Side-chain replacements in a nanobody against a DUF1883 protein

The target was a DUF1883 domain-containing protein from Enterobacter bugandensis. Its site spanned a helix, neighbouring strands and the loops around them.

Target sequence: MDNVVAEKLFLKENDGVRVNSNDRCAIFLLNDFELNSFISALKRGMLTPVYQSTPVEVFSPSSEIWNVVICFQGAARKIRFNMERIESLD

Starting nanobody: QVQLQESGGGLVQPGGSLRLSCAASGFGFHVLFNRWYRQAPGEEREFVAFINNFIRRINYADSVKGRFTISRDNGKNTLYLQMNSLKPEDTAVYFCVAIFSDGYMSWGQGTQVTVSS

The predicted pose of the binder on its target:
């Protein structure tokens, strides 16, 4: 079940990511430890993301390398998406 | 929506201790994770600690490992940061963060910690 994709990306504080897709999704910004913790909880059935219609946006709380984790609902037969960076003006 | 409020900051001497609290209130979604961040004047925000509320997985920044302890009281919906062996370089505004099941992040307003003689 591969409704989850992850990509490492450096984001400055307050910069963001926008995802457009033919499927509903949720986006999480997680470091490596947090990602392992998140995947463990998902595999154990202890959490279920709340999926939203795209575009979905998330903004970085600090300047660091993130795992940008996109969780798709999986309703589309073939998931198509793109990911754009959002630069903060302030 | 969920509102976060930090408390417990103050002035303390080097080697001292403080316990920060972050109370969550309001109609909530499921909080998946909590983090503490800090920001010193003229610097960017710095990660301090993380807790996964479901499987009790915890991580710390190297600079605070062994001195700070993150915990959560589920009965009171309150996040804590126990800070021991405080140093002047720990001086900062400390923020708590909640990450929800849709990926949204909510922030507290921050509480000042000052470590000085």
């Amino acid at each position: 079940m591969d409704n989850v994709v992850a990509e490492k990306l450096f984001l400055k504080e307050n910069d963001g990511v926008r995802v457009n897709s033919n499927d509903r999704c949720a986006i999480f910004l997680l470091n490596d430890f947090e990602l392992n913790s998140f995947i463990s909880a998902l595999k154990r059935g202890m959490l279920t993301p709340v999926y939203q219609s795209t575009p979905v946006e998330v903004f970085s709380p600090s300047s660091e390398i993130w795992n940008v984790v996109i969780c798709f609902q999986g309703a589309a037969r073939k998931i198509r998406f793109n990911m754009e960076r959002i630069e903060s003006l302030d | 929506q969920v509102q976060l409020q930090e408390s417990g900051g103050g002035l303390v001497q080097p080697g001292g201790s403080l316990r920060l609290s972050c109370a969550a209130s309001g109609f909530g979604f499921h909080v998946l994770f909590n983090r503490w961040y800090r920001q010193a004047p003229g610097e960017e925000r710095e990660f301090v600690a993380f807790i996964n509320n479901f499987i009790r997985r915890i991580n710390y920044a190297d600079s605070v490992k062994g001195r700070f302890t993150i915990s959560r009281d589920n009965g009171k919906n309150t996040l804590y940061l126990q800070m021991n062996s405080l140093k002047p370089e720990d001086t900062a505004v400390y923020f708590c963060v909640a990450i929800f099941s849709d990926g949204y992040m909510s922030w507290g307003q921050g509480t000042q910690v000052t470590v000085s003689s």

Residues were numbered sequentially along each chain, not by an antibody convention. All structures and effects on binding were computed with a model, and none was measured.

In the starting complex, the binder's CDR2 lay along the helix at target F33 and S37. CDR1 met a hydrophobic patch of target F28, L30 and F38 and formed a salt bridge with target E34. CDR3 reached target L29, V50 and P61, while framework residues met the target's loops at E13 and P61 to S63. Each design was made from and compared with the reference, meaning the best design so far, which at first was the starting nanobody.

1. As a result of M105→H in CDR3, much of the predicted affinity toward the target was lost. The methionine had rested against target L29 and P61, whereas the variant could not be placed reliably. A rigid, polar imidazole was probably a poor substitute for a flexible hydrophobic chain on this nonpolar surface.

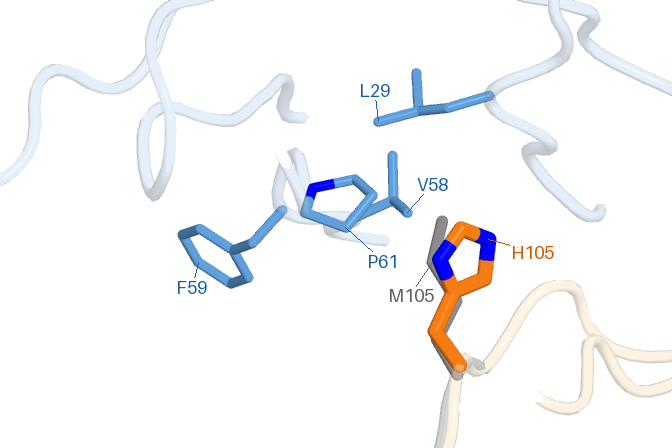
M105→H beside target L29, V58, F59 and P61, with the old side chain gray, the new one orange and the target's residues blue. In every panel, a dashed line is a polar contact in that particular model; the text follows the consensus of the predictions, so the two can differ.

2. Note on G103→F in CDR3: predicted binding went down sharply. The glycine had only grazed target I27, F28 and V58, and no dependable complex emerged with phenylalanine. There may have been no room for a ring, or the loop may have needed glycine's backbone freedom.

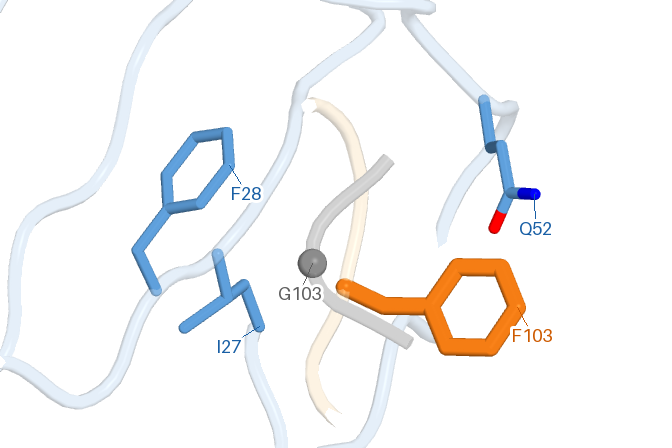
G103→F with target I27, F28 and Q52.

3. Once F100→L was in the sequence, predicted affinity was much higher. This CDR3 position made only glancing contact with target F28 before and after, so the contacts did not explain the gain. The smaller side chain possibly let the loop settle more easily. This design became the reference, and L100 was carried forward.

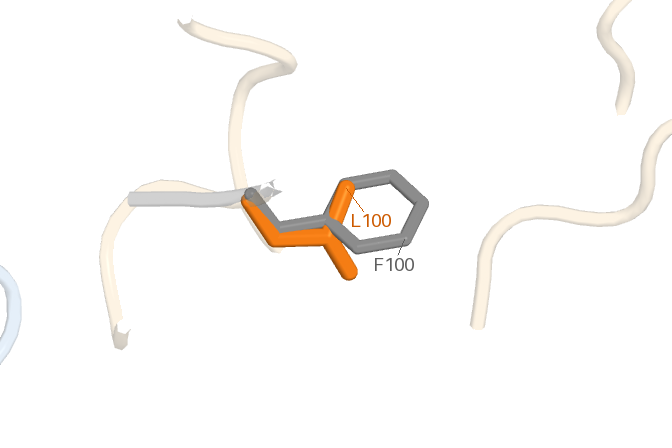
F100→L, with no target residue near enough to be drawn.

4. In the variant with R35→Y in CDR1 and I55→A in CDR2, the binder's modelled hold on the target was far weaker. R35 had formed a salt bridge with target E34, hydrogen-bonded to the backbone of target L29 and lain against target W66. I55 had covered target S37 and M46. The variant's position was uncertain. Losing either the positive charge or the hydrophobic bulk could have been responsible.

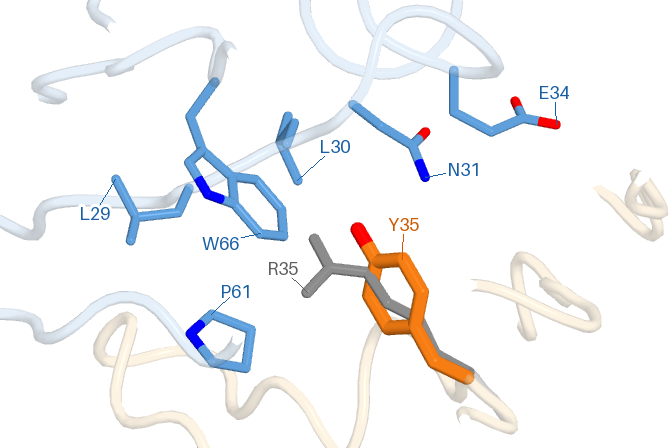
R35→Y among target L29, L30, E34 and W66.

5. Under R35→I, F50→N and G103→I, one in each CDR, predicted binding was far worse. Isoleucine could not reproduce arginine's polar bonds to target E34 and L29. Asparagine removed the ring that had lain on target F33 and E34, and position 103 gained bulk close to target I27 and F28. With no reliable arrangement to inspect, all three replacements remained possible causes.

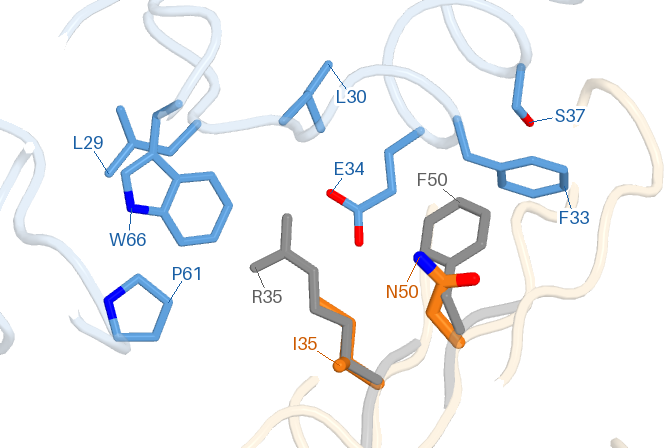
R35→I and F50→N, laid onto the earlier design's pose, near target L29, F33, E34 and W66.

6. When R35→G in CDR1 and I99→M and D102→Y in CDR3 were introduced into the reference, computed binding declined steeply. I99 had sat against target F28 and D102 against target V50, but the new contacts could not be established. Glycine left no side chain to pair with target E34, a plausible cost that could not be separated from the CDR3 changes.

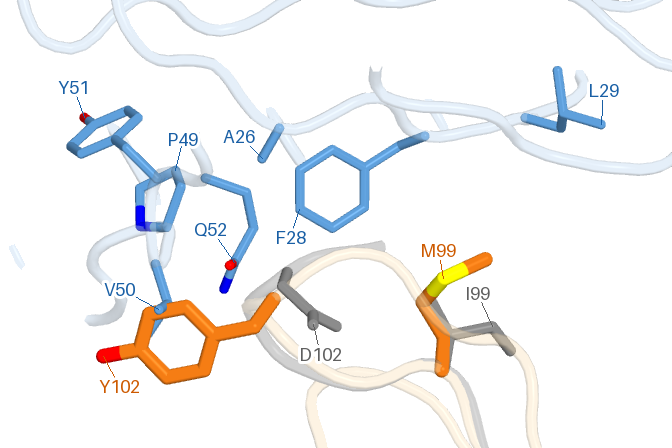
D102→Y and I99→M, overlaid on the earlier design's pose, near target F28, V50 and Q52.

7. As a result of N52→Y and I55→T in CDR2 and M105→R in CDR3, a great deal of predicted affinity was lost. N52 had hydrogen-bonded to the side chain and backbone of target S37, with I55 alongside. The variant had no well-defined placement. Tyrosine may have been too large for that polar contact, threonine offered less nonpolar surface to target M46, and arginine would have brought charge toward target L29 and P61.

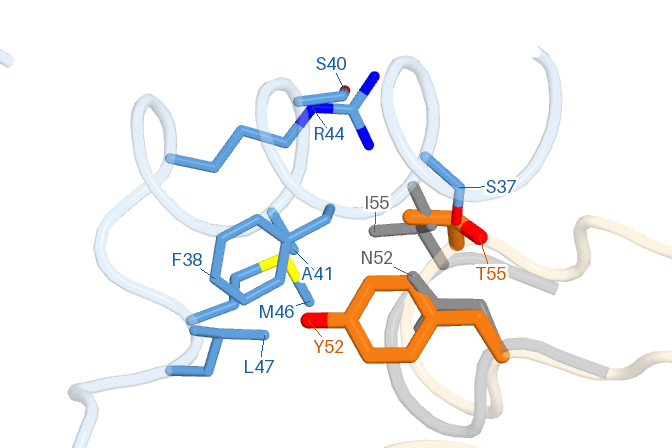
I55→T and N52→Y, laid onto the earlier design's pose, beside target S37, A41 and M46.

8. Note on I99→L in CDR3: modelled binding went down a long way. Both isomers leaned on target F28, but in CDR2 a hydrogen bond from binder N52 to target S37 disappeared. Moving the side chain's branch point may have shifted how this binder sat, with consequences in another loop.

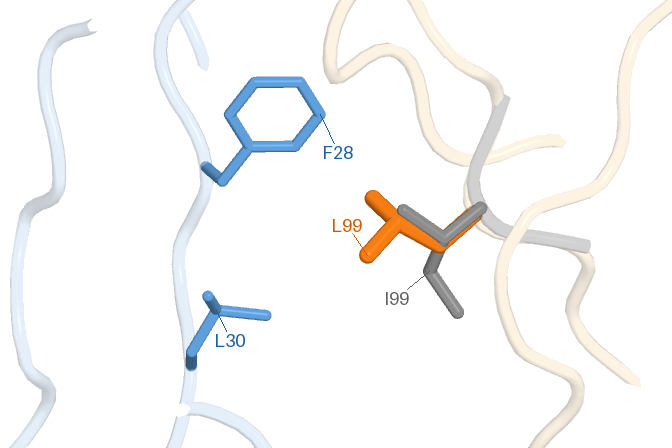
I99→L next to target F28 and L30.

9. Once N52→T and I55→G in CDR2 and S101→N in CDR3 were in the sequence, expected affinity was much lower. In the reference, N52 and I55 had engaged target S37, and S101 had shared a backbone-to-backbone hydrogen bond with target V50. The new complex was too uncertain to read. A backbone bond needs no particular side chain, so trimming CDR2 was a plausible cause, though it was not isolated.

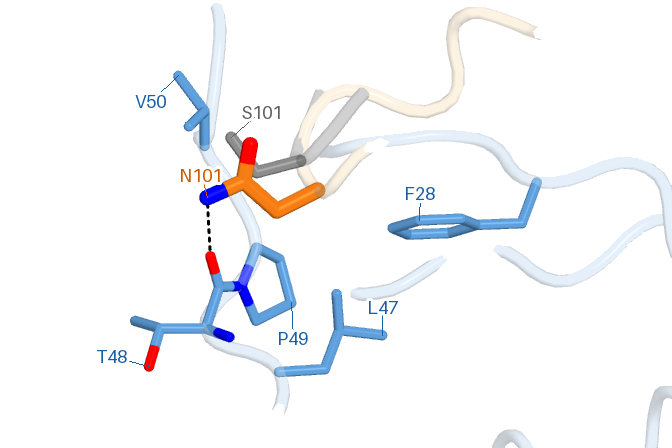
S101→N with target F28, L47 and V50.

10. In the variant with N52→Q in CDR2 and M105→F in CDR3, the binder's predicted hold was much weaker. Glutamine still hydrogen-bonded to target S37 but lost asparagine's snug fit and its bond to that residue's backbone. Binder I55 also came away from target S37. F105 kept target L29 and P61 and added V58, so wider contact did not ensure a better design. The longer amide may have pushed CDR2 off the helix.

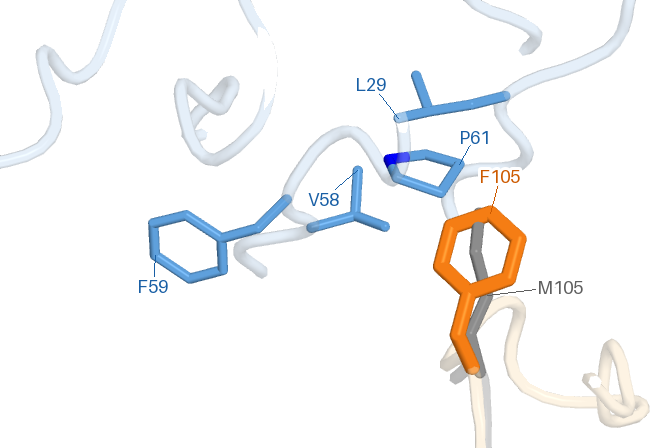
M105→F beside target L29, V58, F59 and P61.

11. Under F33→D in CDR1 and S101→A in CDR3, computed binding was far worse. Binder F33 had nestled against target L30 and F38, and the variant found no convincing seat. Alanine could in principle have kept the backbone bond to target V50. A carboxylate facing the hydrophobic patch therefore seemed the likelier problem, although neither replacement was tried alone.

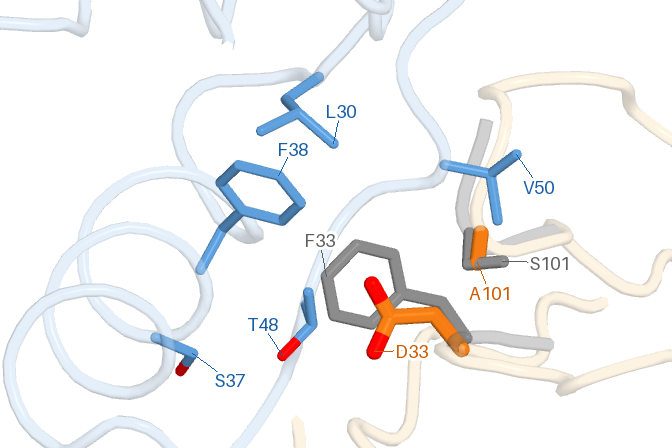
S101→A and F33→D with target L30, F38 and V50.

12. When R57→E in CDR2 and I99→L and S101→L in CDR3 were introduced into the reference, predicted binding improved. R57 had lain on target F33 and S37, close to the like charge of target R44. Glutamate removed that apparent repulsion and hydrogen-bonded to target S37. L101 kept the backbone bond to target V50 and added nonpolar contact with target L47, while L99 stayed on target F28. Elsewhere, binder L32 traded target L47 for F38, binder I55 reached target A41, and binder R35 left target W66. Since I99→L alone had fared badly in design 8, its companions probably outweighed or relieved its cost. All three were carried forward in the new reference.

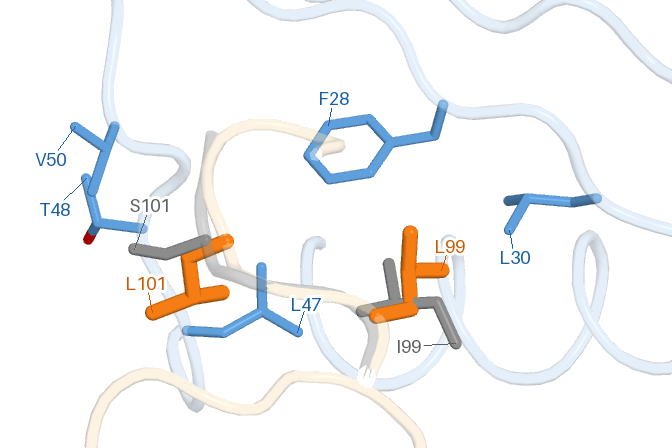
S101→L and I99→L near target F28, L30, L47 and V50.

13. As a result of L32→W, I55→F and L100→I, one in each CDR, modelled affinity fell greatly. L32 had touched target F28 and F38, whereas tryptophan found no lasting partner. F55 kept target A41 and M46 but exchanged S37 for S40 and R44, and position 100 still only brushed target F28. Poorer coverage of the hydrophobic patch or the shift along the helix may have contributed.

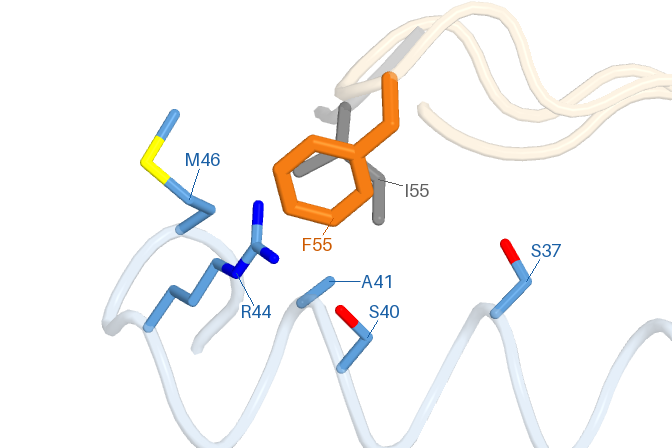
I55→F along target S37, S40, A41, R44 and M46.

14. Note on L32→F in CDR1, F50→Y in CDR2 and L99→M in CDR3: predicted binding went down markedly. F32 added contact with target L47, and M99 with target L30. However, Y50 lost touch with target S37, as did the hydrogen bond from binder N52, and binder F33 left target F38. The new side chains may have gained their contacts by displacing more useful ones.

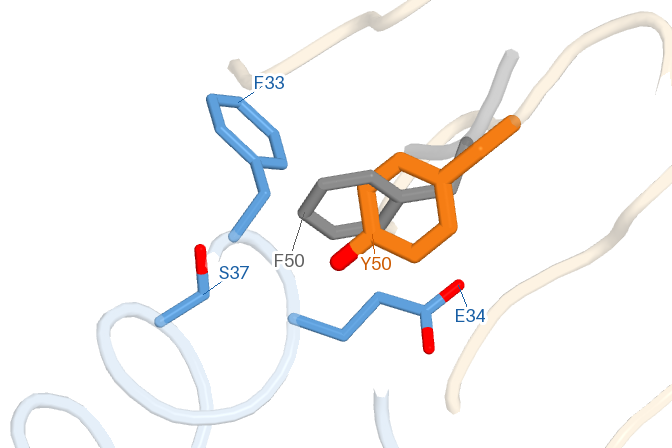
F50→Y beside target F33, E34 and S37.

15. Once L32→N and R35→K in CDR1 and I58→L in CDR2 were in the sequence, predicted affinity was about unchanged. Lysine preserved the salt bridge to target E34 without arginine's bond to the target L29 backbone. N32 gave up target F28 and F38, and position 58 lost a faint contact with target F33. The framework may have compensated, as binder Y37 hydrogen-bonded to target E64 and binder F47 met target F33 and E34. These replacements were not kept.

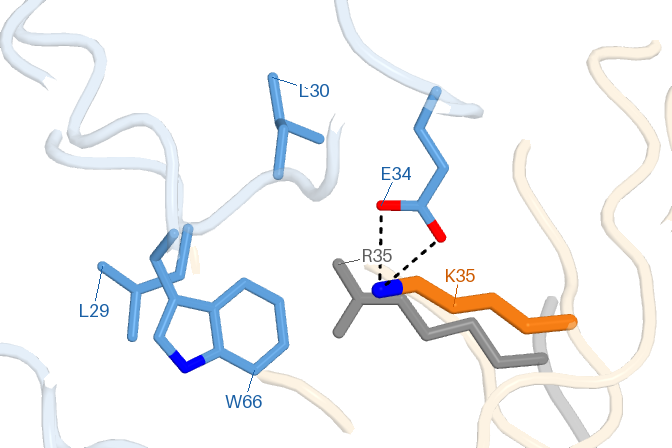
R35→K with target L29, L30, E34 and W66.

16. In the variant with E57→D in CDR2 and D102→T in CDR3, the binder's modelled hold on the target was stronger. The shorter acid kept the hydrogen bond to target S37 and also lay against target F33. Threonine retained target V50 and reached target Q52. Binder Y104 gained contact with target V58, and in the framework R45 hydrogen-bonded to target N14 while E44 touched target E13. A closer overall fit seemed likely, though neither replacement could be credited alone. This design became the reference.

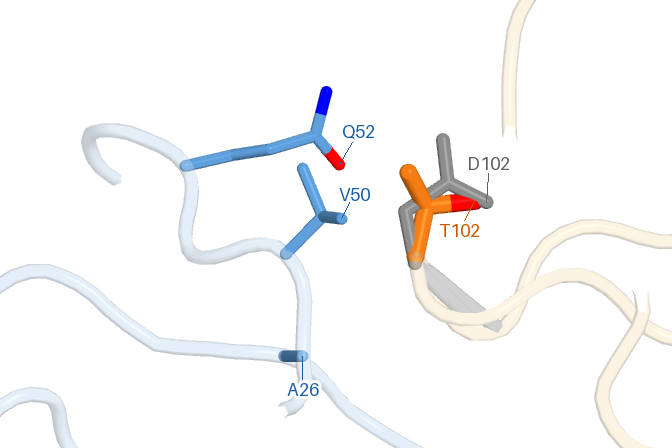
D102→T near target A26, V50 and Q52.

17. Under R35→N in CDR1, predicted binding was worse. The short, neutral amide scarcely reached target E34, and both the salt bridge and the bond to the target L29 backbone were gone. Together with the lysine in design 15, this single replacement suggested that the position called for a long, positively charged side chain.

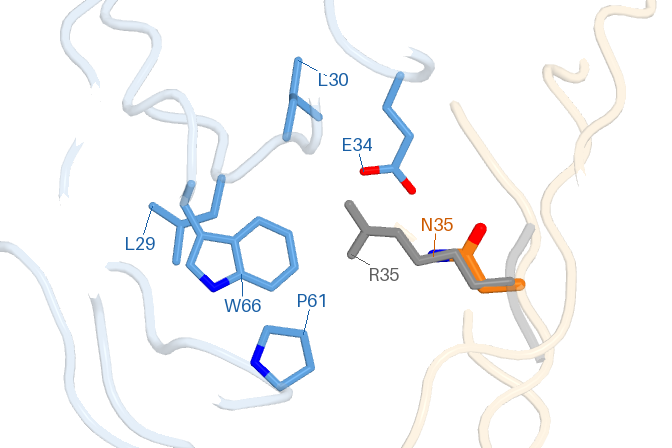
R35→N among target L29, E34, P61 and W66.

18. When F29→L and L32→Y in CDR1 and L100→D in CDR3 were introduced into the reference, computed binding declined. Binder position 29 had no persistent target contact in either form. Tyrosine lost leucine's contacts with target F28 and F38, and aspartate put a charge at the fringe of target F28. Either could have been unfavorable beside this nonpolar surface, and new contacts elsewhere, such as binder F47 on target F33, apparently did not make up the difference.

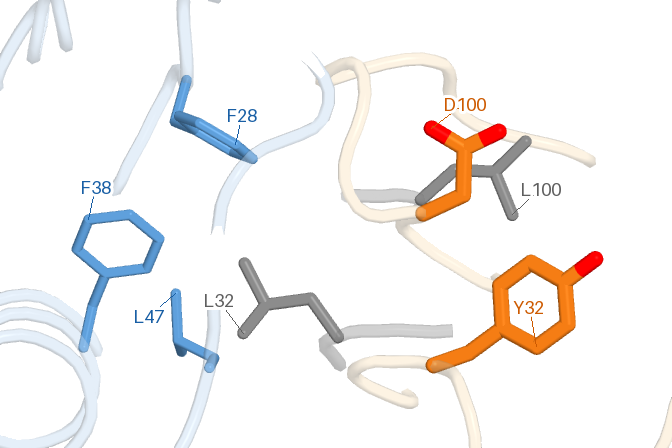
L32→Y and L100→D with target F28, F38 and L47.

19. As a result of L101→I in CDR3, predicted affinity toward the target fell. The backbone bond to target V50 survived, but the side chain now rested on that valine instead of target L47. Binder E44 also lost its packing against target E13. Isoleucine branches closer to the backbone, which probably made target L47 harder to reach.

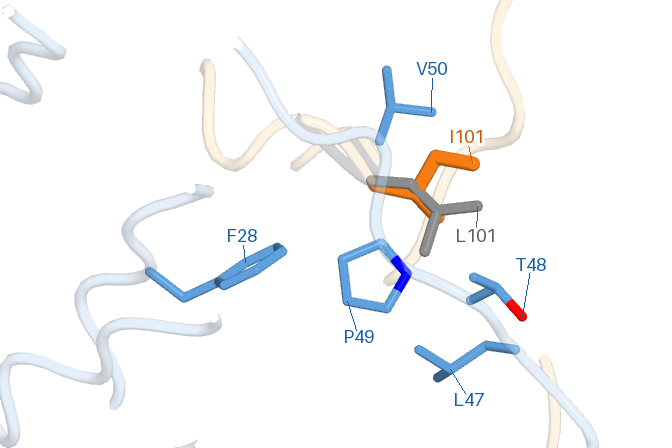
L101→I beside target F28, L47, P49 and V50.

Design 16 was the best overall and was predicted to bind far better than the starting nanobody, with a confidently modelled interface. Relative to the start, it carried R57→D, I99→L, F100→L, S101→L and D102→T.

Final sequence: QVQLQESGGGLVQPGGSLRLSCAASGFGFHVLFNRWYRQAPGEEREFVAFINNFIRDINYADSVKGRFTISRDNGKNTLYLQMNSLKPEDTAVYFCVALLLTGYMSWGQGTQVTVSS

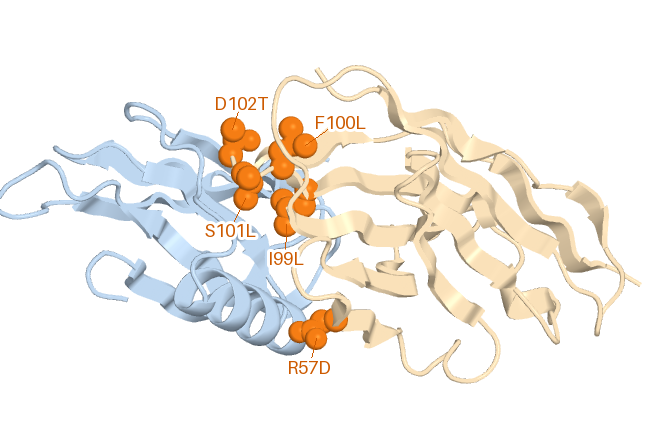
The whole final complex, with the target pale blue, the binder pale orange and the side chains that differ from the start as orange spheres.

Against this target, the predictions favored a long, positive side chain at binder position 35 to pair with target E34, with binder L32 and F33 covering the hydrophobic patch of target F28, L30 and F38. Along the helix, they favored compact hydrogen-bonding partners for target S37, namely binder N52 and an acid at 57, surrounded by the nonpolar F50, F54 and I55. In CDR3 they favored leucine at 100, a leucine at 101 that reached target L47 while its backbone bonded to target V50, threonine at 102, glycine at 103, and methionine at 105 against target P61. Framework Y37, R45 and W107 also met the target's loops around P61 and E13, but were never varied.

Single replacements argued against asparagine at binder position 35, isoleucine at 101, phenylalanine at 103 and histidine at 105, and against leucine at 99 without its companion changes. Less directly, the combined replacements argued against aromatic rings at 32, charge at 33, and changes that loosened CDR2 around target S37. Overall, the predictions favored close fit and matched charge over added bulk.